# Fitting a nanobody to the strands and loops of GarA

An acidic protein surface poses an awkward chemical problem. Its carboxylates are comfortable in water, and a binder that covers them has to offer something in return. This site on the bacterial glycogen accumulation regulator GarA mixed such groups with hydrophobic side chains and exposed backbone, so charge, shape and hydrogen bonding all had to be satisfied together.

The GarA sequence: MNEYQSSEVETDESRACLVLEDGGRLELTGDEIVIGRMDPLEDIHPDIDLGALGGLEMGVSRRHAAIFLEDEKFSLEDLGSANGTIINRERVQAGDRVTLNEGDVIYLGRFKAVFQASHNDGGSL

The starting nanobody: EVQLVESGGGVVQPGGSLRLSCVASRIISSLDNAAWYRQTPGNQRDWLATIYRKNIIGYADSVKGRFTVSRDNAKNTVYLQMNSLRPEDTALYYCRDTFRDYWGQGTLVTVSS

Predicted structure:
């Protein structure tokens, strides 16, 4: 019975990343990842702080979105952001949770990232 | 009133390794969001890596696979492990506490060509 759970433990390593417009990568860890801009005056501490990456200029809210890992599937929820969240040209409504798939293009306001699982096909042509 | 101190820079041959340290003063109770940057003469500072809460780590494309960030909370210290160093890695390396927007004074890394 224990082996039913063993192969699911890969959540302790980064199994996904967000690829930034300049090629940088944010390696995702944990089951719930809040993305936004830190605000020291309001004591707001997202798990990923995009402030140092130009998030304010690109319209990223202090609590913008969250990425969840549940049952080996990633999803995203907009946390009531001011400028919205778009996945593959479709706006995510606040409170809606949308499955993330390999290669999905995400906009947090104007901040662009591409979702990648840990393994891509490596250019098999 | 220096809040962050980088150390560990030096001269190394291509292909070599260095480990940089960034020690925060006791006034900074934790380094929840620490970043590494580097700067060559005449250029702006380039972001290299950030360690966030929950050990989420971001890396710039330029250092992917060669640099690793880690944190030791007991020592209030963040590290940058640099492997497979190249002459183009020669720069002044800075630590930044992005929560408080403090910068260290930098530590020089020279990789001989």
């Amino acid at each position: 019975m224990n082996e039913y759970q063993s192969s699911e433990v890969e959540t302790d390593e980064s199994r996904a990343c967000l690829v930034l417009e300049d090629g940088g990568r944010l390696e995702l860890t944990g089951d719930e990842i809040v993305i936004g801009r830190m605000d020291p005056l309001e004591d707001i501490h997202p798990d990923i702080d995009l402030g140092a990456l130009g998030g304010l200029e690109m319209g990223v809210s202090r609590r913008h979105a969250a990425i969840f890992l549940e049952d080996e599937k990633f999803s995203l929820e907009d946390l009531g952001s001011a400028n919205g969240t778009i996945i593959n040209r479709e706006r995510v409504q606040a409170g809606d949770r949308v499955t993330l798939n390999e290669g999905d293009v995400i906009y947090l306001g104007r901040f662009k990232a591409v979702f990648q699982a840990s393994h891509n096909d490596g250019g098999s042509l | 009133e220096v809040q962050l101190v980088e150390s560990g820079g030096g001269v190394v041959q291509p292909g070599g390794s260095l480990r940089l340290s960034c020690v925060a003063s006791r006034i900074i109770s934790s380094l929840d969001n620490a970043a590494w940057y580097r700067q060559t003469p005449g250029n702006q500072r380039d972001w290299l890596a950030t360690i966030y809460r929950k050990n989420i780590i971001g890396y710039a494309d330029s250092v992917k696979g060669r640099f690793t960030v880690s944190r030791d909370n007991a020592k209030n210290t963040v590290y940058l492990q640099m492997n497979s160093l190249r002459p183009e890695d020669t720069a002044l390396y800075y630590c930044r506490d992005t929560f408080r927007d403090y910068w260290g004074q930098g530590t020089l890394v020279t990789v001989s060509s």

All the structures and outcomes here came from computation, and none from experiment. Residues are numbered sequentially along each chain, without an antibody numbering scheme.

In the starting model, the nanobody's CDR2 paired with a target strand at R25 and E27 and reached the target loop spanning H45 to D49. CDR3 lay against target M38, P40, H45 and A52. A script made substitutions in the nanobody, always working from the best design so far, the baseline. A mutant replaced the baseline only if it improved on it.

## CDR2 and its neighbouring loops

Where I56L and G58M were made together, predicted affinity fell sharply. Binder I56 had packed against target I33 and I48, while G58 had only grazed target R25 and L26. The mutant had no reliable pose. Methionine may have needed more room than the strand pairing allowed, but the reshaped side chain at 56 could also have been responsible.

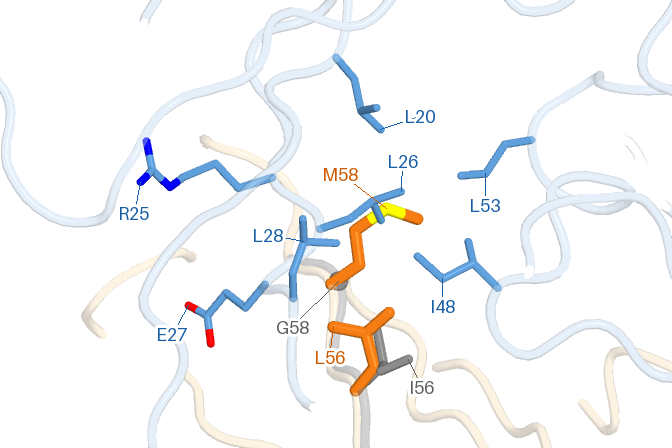
I56L and G58M overlaid on the earlier pose near target R25, L26 and I48, with old side chains gray, new ones orange and target residues blue. These views use one predicted model apiece and draw its polar contacts as dashes; the text goes by what most predictions agree on, which may be fewer bonds.

With Y52S and I57K, modelled binding went up, and this mutant became the baseline. Binder K57 kept the backbone hydrogen bond to target E27 and added packing on target T11. Serine gave up the tyrosine's contacts with target I48 and D49, merely brushing D47. Elsewhere, binder D32 gained a hydrogen bond to target H45, while binder K54 lost its bonds to target T29 and E32. A lysine plausibly suited the acidic surroundings, though this pair alone could not assign credit.

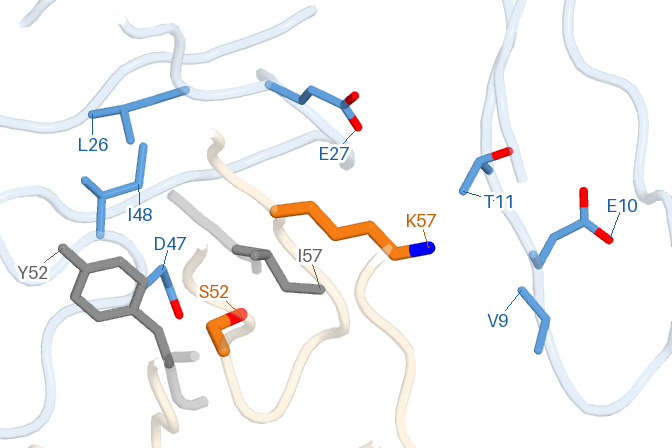
Y52S and I57K with target T11, E27, D47 and I48.

The computed verdict on K57N with T98Y was strongly detrimental. Binder K57 had met target T11 and E27, and binder T98, in this baseline, had hydrogen bonded to target D49. No convincing pose remained. Losing a positive charge or putting a large ring in threonine's place could each have done the damage.

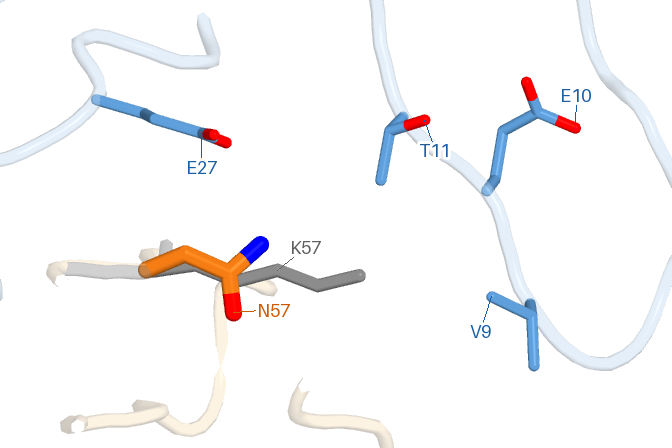
K57N superimposed on the earlier pose, beside target E10, T11 and E27.

Combining D32N and G58R sent predicted affinity steeply down. The substitutions altered the CDR1 aspartate that bonded to target H45 and put a long side chain beside target R25 and L26. The model could not settle on a pose. Arginine at 58 may have been crowded, or repelled by the target's own arginine.

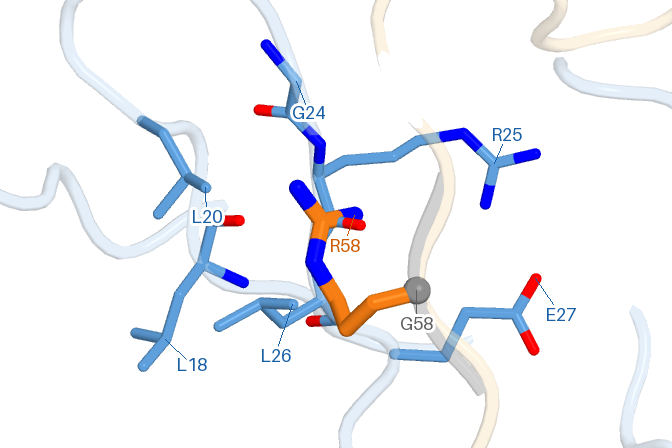
G58R placed on the earlier pose near target R25, L26 and E27.

For I56Y alone, modelled binding dropped a long way. The tyrosine hydrogen bonded to the backbone of target T29 and E32 and packed on T29, I33 and D47. However, it lost isoleucine's contact with target I48, and binder K54 stopped packing on target D47. The ring seemed to fit only at the expense of existing contacts, a cost its new hydrogen bonds did not repay.

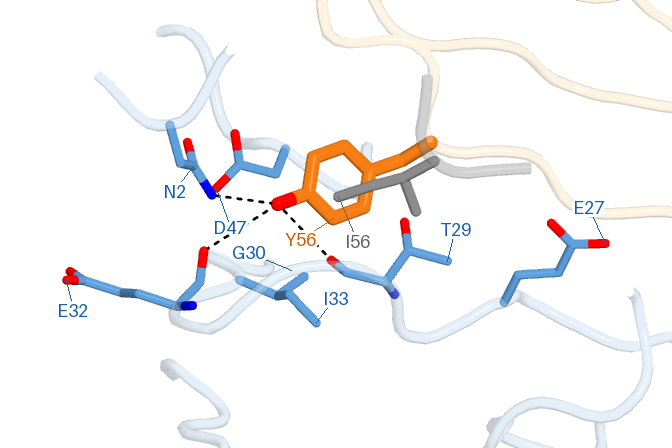
I56Y among target T29, E32, I33 and D47.

The reversion S52Y was judged beneficial by the prediction and gave the next baseline. Tyrosine again covered target I48 and D49. Binder R53 regained its hydrogen bond to target H45 and its salt bridge with D47, and binder K54 its bond to target T29, although binder D32 lost its bond. The ring probably helped seat the surrounding loop. This design differed from the start only by I57K, so the lysine had been a predicted gain in its own right.

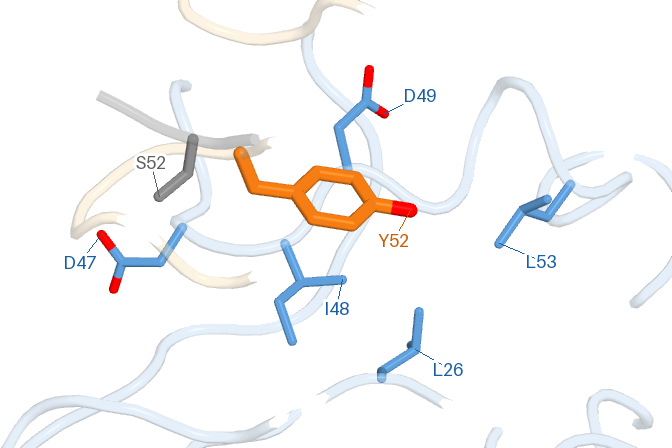
S52Y beside target D47, I48 and D49.

## CDR3 and the methionine-proline patch

When T98R and F99L were introduced, expected affinity declined steeply. Binder R98 packed on target A52, as threonine had. Binder L99 kept phenylalanine's contacts with target M38 and P40 and also touched H45. These contacts did not explain the loss, though an aliphatic side chain may have been a poor substitute for a flat ring.

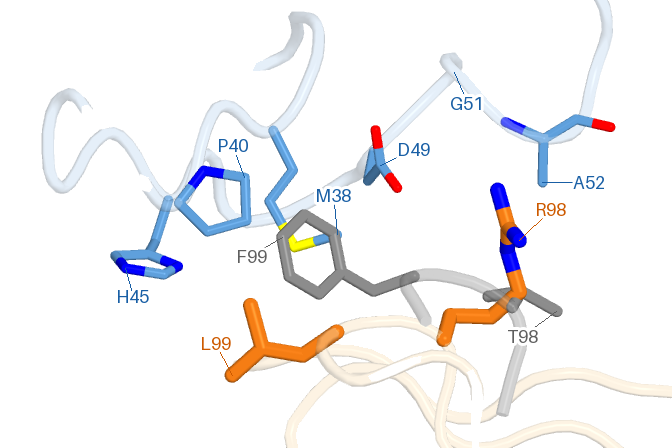
T98R and F99L with target M38, P40, H45 and A52.

## Along the CDR2 hairpin

With Y59L, predicted binding went down markedly. Leucine preserved the backbone hydrogen bond to target R25 but lost tyrosine's packing on target E27. New backbone bonds from binder N55 and I56 to target T29 did not compensate. As the only substitution, it suggested that the tyrosine side chain mattered beyond the strand pairing, perhaps by lying across the glutamate.

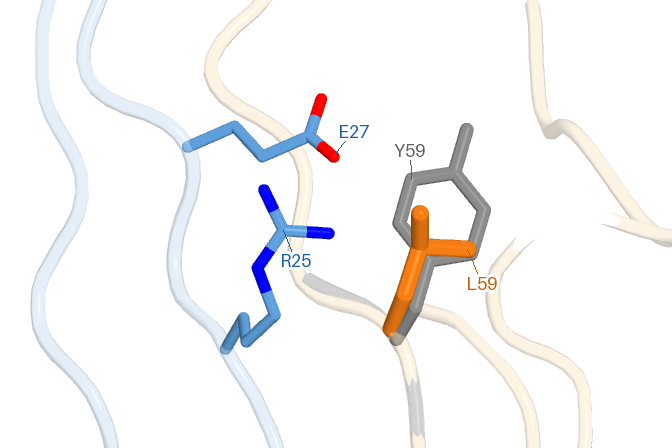
Y59L next to target R25 and E27.

The pair K54R and I56L came out detrimental in the model, though not drastically. Binder R54 kept the salt bridge with target D47 and the bond to E32, but lost the backbone bond to T29. Binder L56 touched target L28, T29, I33 and D47 while letting go of I48. Binder R53 also lost its salt bridge. Even these conservative changes apparently disturbed the fit around the target aspartate.

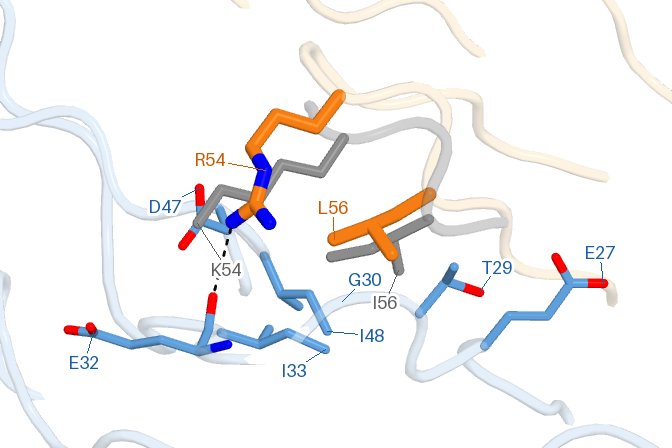
K54R and I56L near target T29, I33, D47 and I48.

Where Y52R was paired with K57R, computed affinity plunged. Binder Y52 had covered target I48 and D49, and K57 had paired with the backbone of target E27. The mutant could not be placed with confidence. Arginine might look attractive beside an aspartate, but it may have been a poor cover for the neighbouring isoleucine.

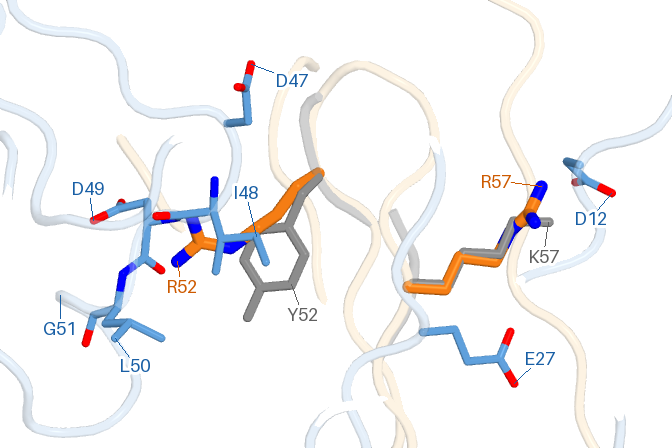
Y52R and K57R overlaid on the earlier pose near target E27, I48 and D49.

For Y52R with K57H, modelled binding also fell heavily. Again there was no trustworthy pose. The ring over target I48 was gone, and the lysine beside target E27 had become a mostly neutral histidine. The shared arginine was a natural suspect, although it was never tested alone.

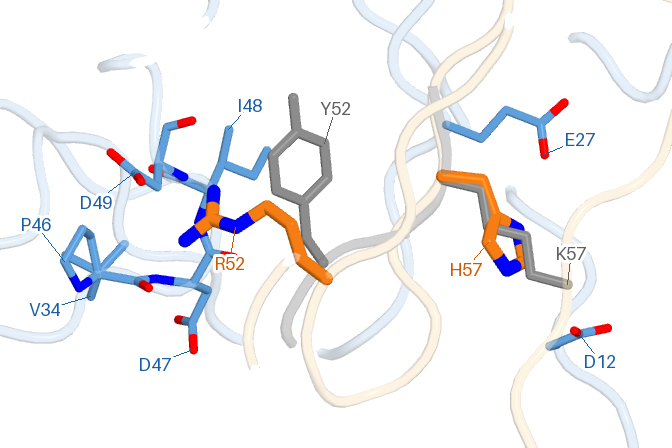
Y52R and K57H laid onto the earlier pose, with target E27, D47, I48 and D49.

The prediction rated R53Y with G58P as highly detrimental. Binder R53 had supplied a hydrogen bond to the backbone of target H45 and a salt bridge with D47, and tyrosine could not provide that charge. Proline, replacing the glycine beside target R25 and L26, restricts the backbone and lacks an amide hydrogen. Either change could explain why no dependable pose emerged.

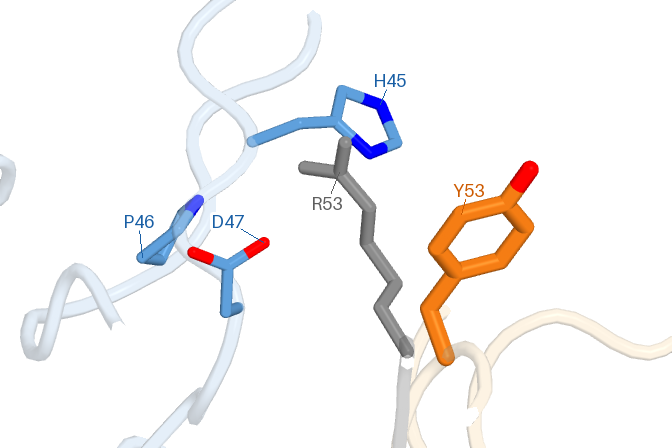
R53Y superimposed on the earlier pose beside target H45, P46 and D47.

Once K57H and Y59L were combined, predicted affinity dropped sharply. Both binder positions had hydrogen bonded to the target strand, at E27 and R25 respectively, and the pose was now uncertain. Y59L had already been costly alone, so histidine's contribution remained unclear.

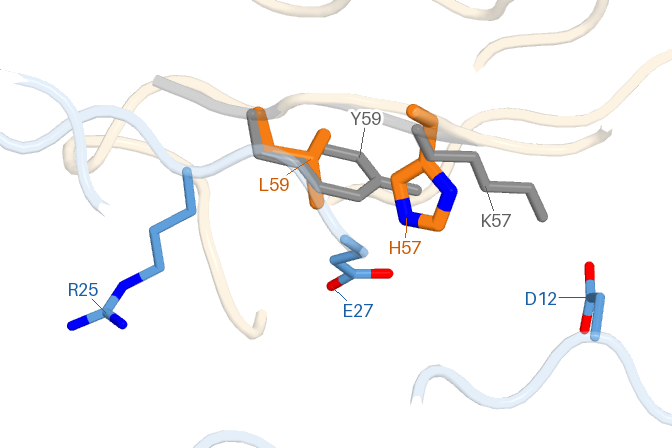
K57H and Y59L placed on the earlier pose near target R25 and E27.

## The CDR2 turn and the CDR3 contact patch

With I56N and F99W, computed binding rose, and the mutant took over as baseline. Binder W99 extended phenylalanine's contacts with target M38 and P40 to include D39, D43, I44 and H45. Binder N56 stayed against target I48 and hydrogen bonded to the backbone of T29. Binder R53 traded its salt bridge with target D47 for a backbone hydrogen bond, and binder N55 replaced K54 in bonding to target T29. Broader aromatic coverage and a compact polar side chain both made chemical sense, but neither was tested separately.

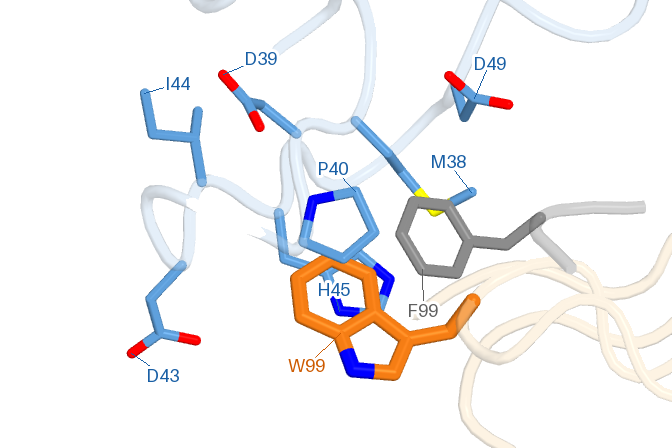
F99W against target M38, D39, P40, D43, I44 and H45.

The modelled effect of Y52R with N55F was severely detrimental. Binder Y52 had rested on target I48 and D49, while N55 had touched target D12 and bonded through its backbone to T29. No credible pose was found. Besides the recurring arginine, phenylalanine put a hydrophobic ring where a small polar residue had faced a carboxylate.

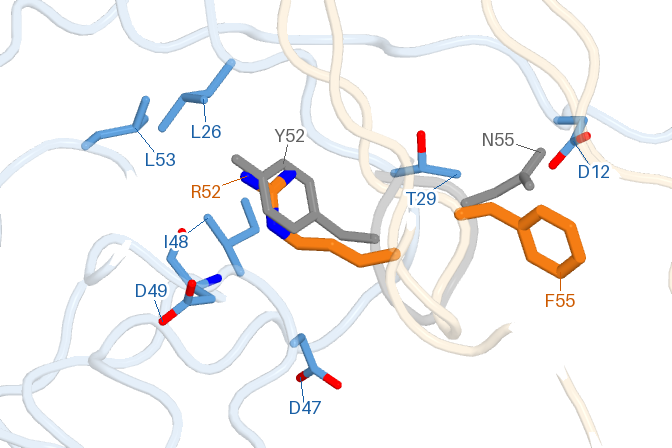
Y52R and N55F overlaid on the earlier pose near target D12, T29, I48 and D49.

Where Y52G and W99G were made, expected affinity decreased, though it did not collapse. Binder G52 only skimmed target D47, and G99 scarcely reached target M38, P40 and D49. Binder R53 lost its hydrogen bonds to target H45 and D47. Meanwhile, framework Y37 and W47 found new contacts with target A52, L20 and L26, which may have cushioned the removal of both rings.

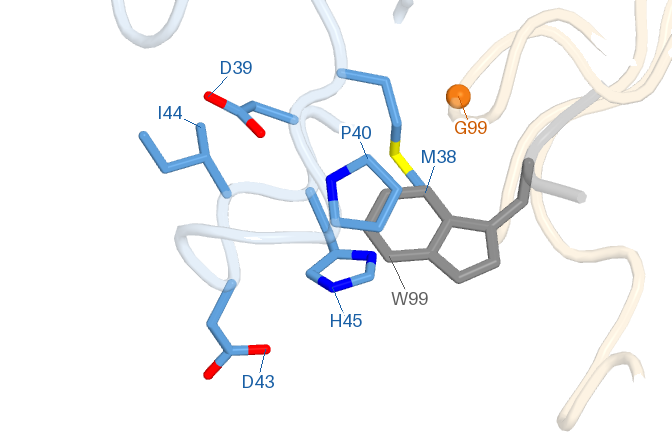
W99G with target M38, P40, I44 and H45.

For K54R with N56Y, predicted binding fell a long way. Binder R54 retained only the salt bridge with target D47. Binder Y56 packed on target G30, I33, D47 and I48 and bonded to E32, but asparagine's bond to T29 disappeared, as did the backbone bonds from binder R53 and N55. As with I56Y, the large ring appeared to unsettle its neighbours, this time even with target I48 still in contact.

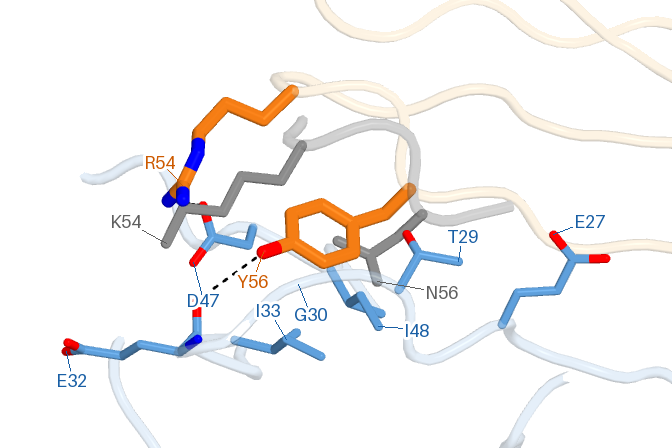
K54R and N56Y among target T29, E32, I33, D47 and I48.

The computed verdict on N56S with Y59M was strongly unfavorable. Binder N56 had linked target T29 and I48, and Y59 had lain on target E27. The mutant had no well-defined pose. Serine may have been too short for the first job, while losing the ring at 59 echoed Y59L.

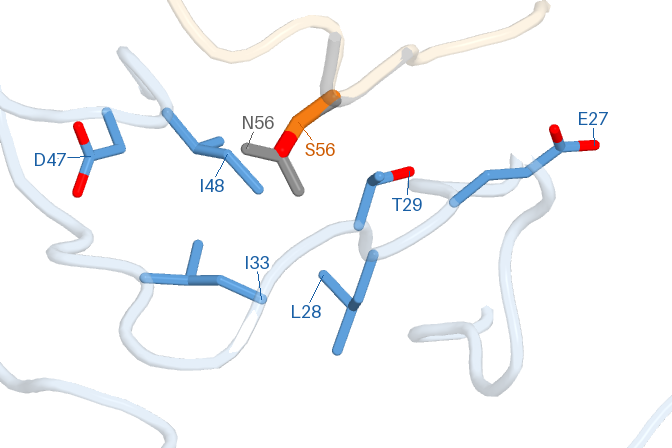
N56S laid onto the earlier pose near target T29, I33 and I48.

## What GarA asked of a binder

The best design carried I56N, I57K and F99W. Its interface was modelled with confidence, and its predicted binding was far better than that of the start.

Its sequence: EVQLVESGGGVVQPGGSLRLSCVASRIISSLDNAAWYRQTPGNQRDWLATIYRKNNKGYADSVKGRFTVSRDNAKNTVYLQMNSLRPEDTALYYCRDTWRDYWGQGTLVTVSS

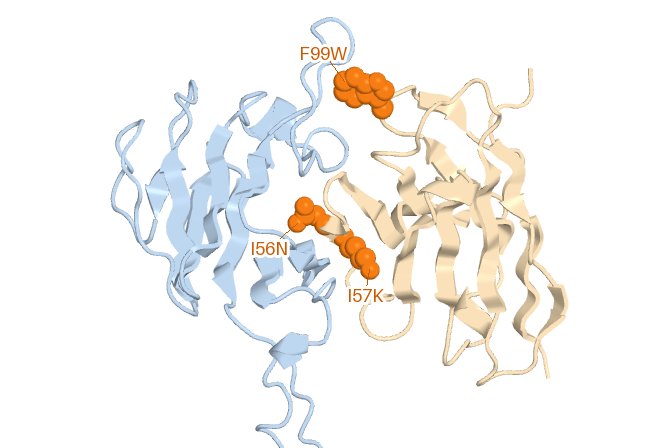
The whole final complex, with the target pale blue, the binder pale orange and side chains that differ from the start shown as orange spheres.

The predictions favored a CDR2 that paired with the target strand through the backbones of binder positions 57 and 59. Lysine beat isoleucine at 57, plausibly because of the nearby acids. Tyrosine beat leucine at 59, where it lay on target E27, and beat serine at 52, where it covered target I48 and D49. Those three preferences had the cleanest evidence.

The favored design also kept binder R53 and K54 against target D47, with compact asparagines at 55 and 56 bonding to target T29. In CDR3, tryptophan at 99 spread across the target loop from M38 to H45. Support for these choices came only from paired substitutions.

The clearest things to avoid were tyrosine at binder position 56 and loss of the tyrosines at 52 and 59. Every mutant with arginine at 52, or with a replacement for glycine 58, also lost its pose, though always alongside another change. Extra positive charge was no general answer to this acidic site: the predictions favored a few well-placed basic residues, broad rings on the packing surfaces and an undisturbed backbone pairing.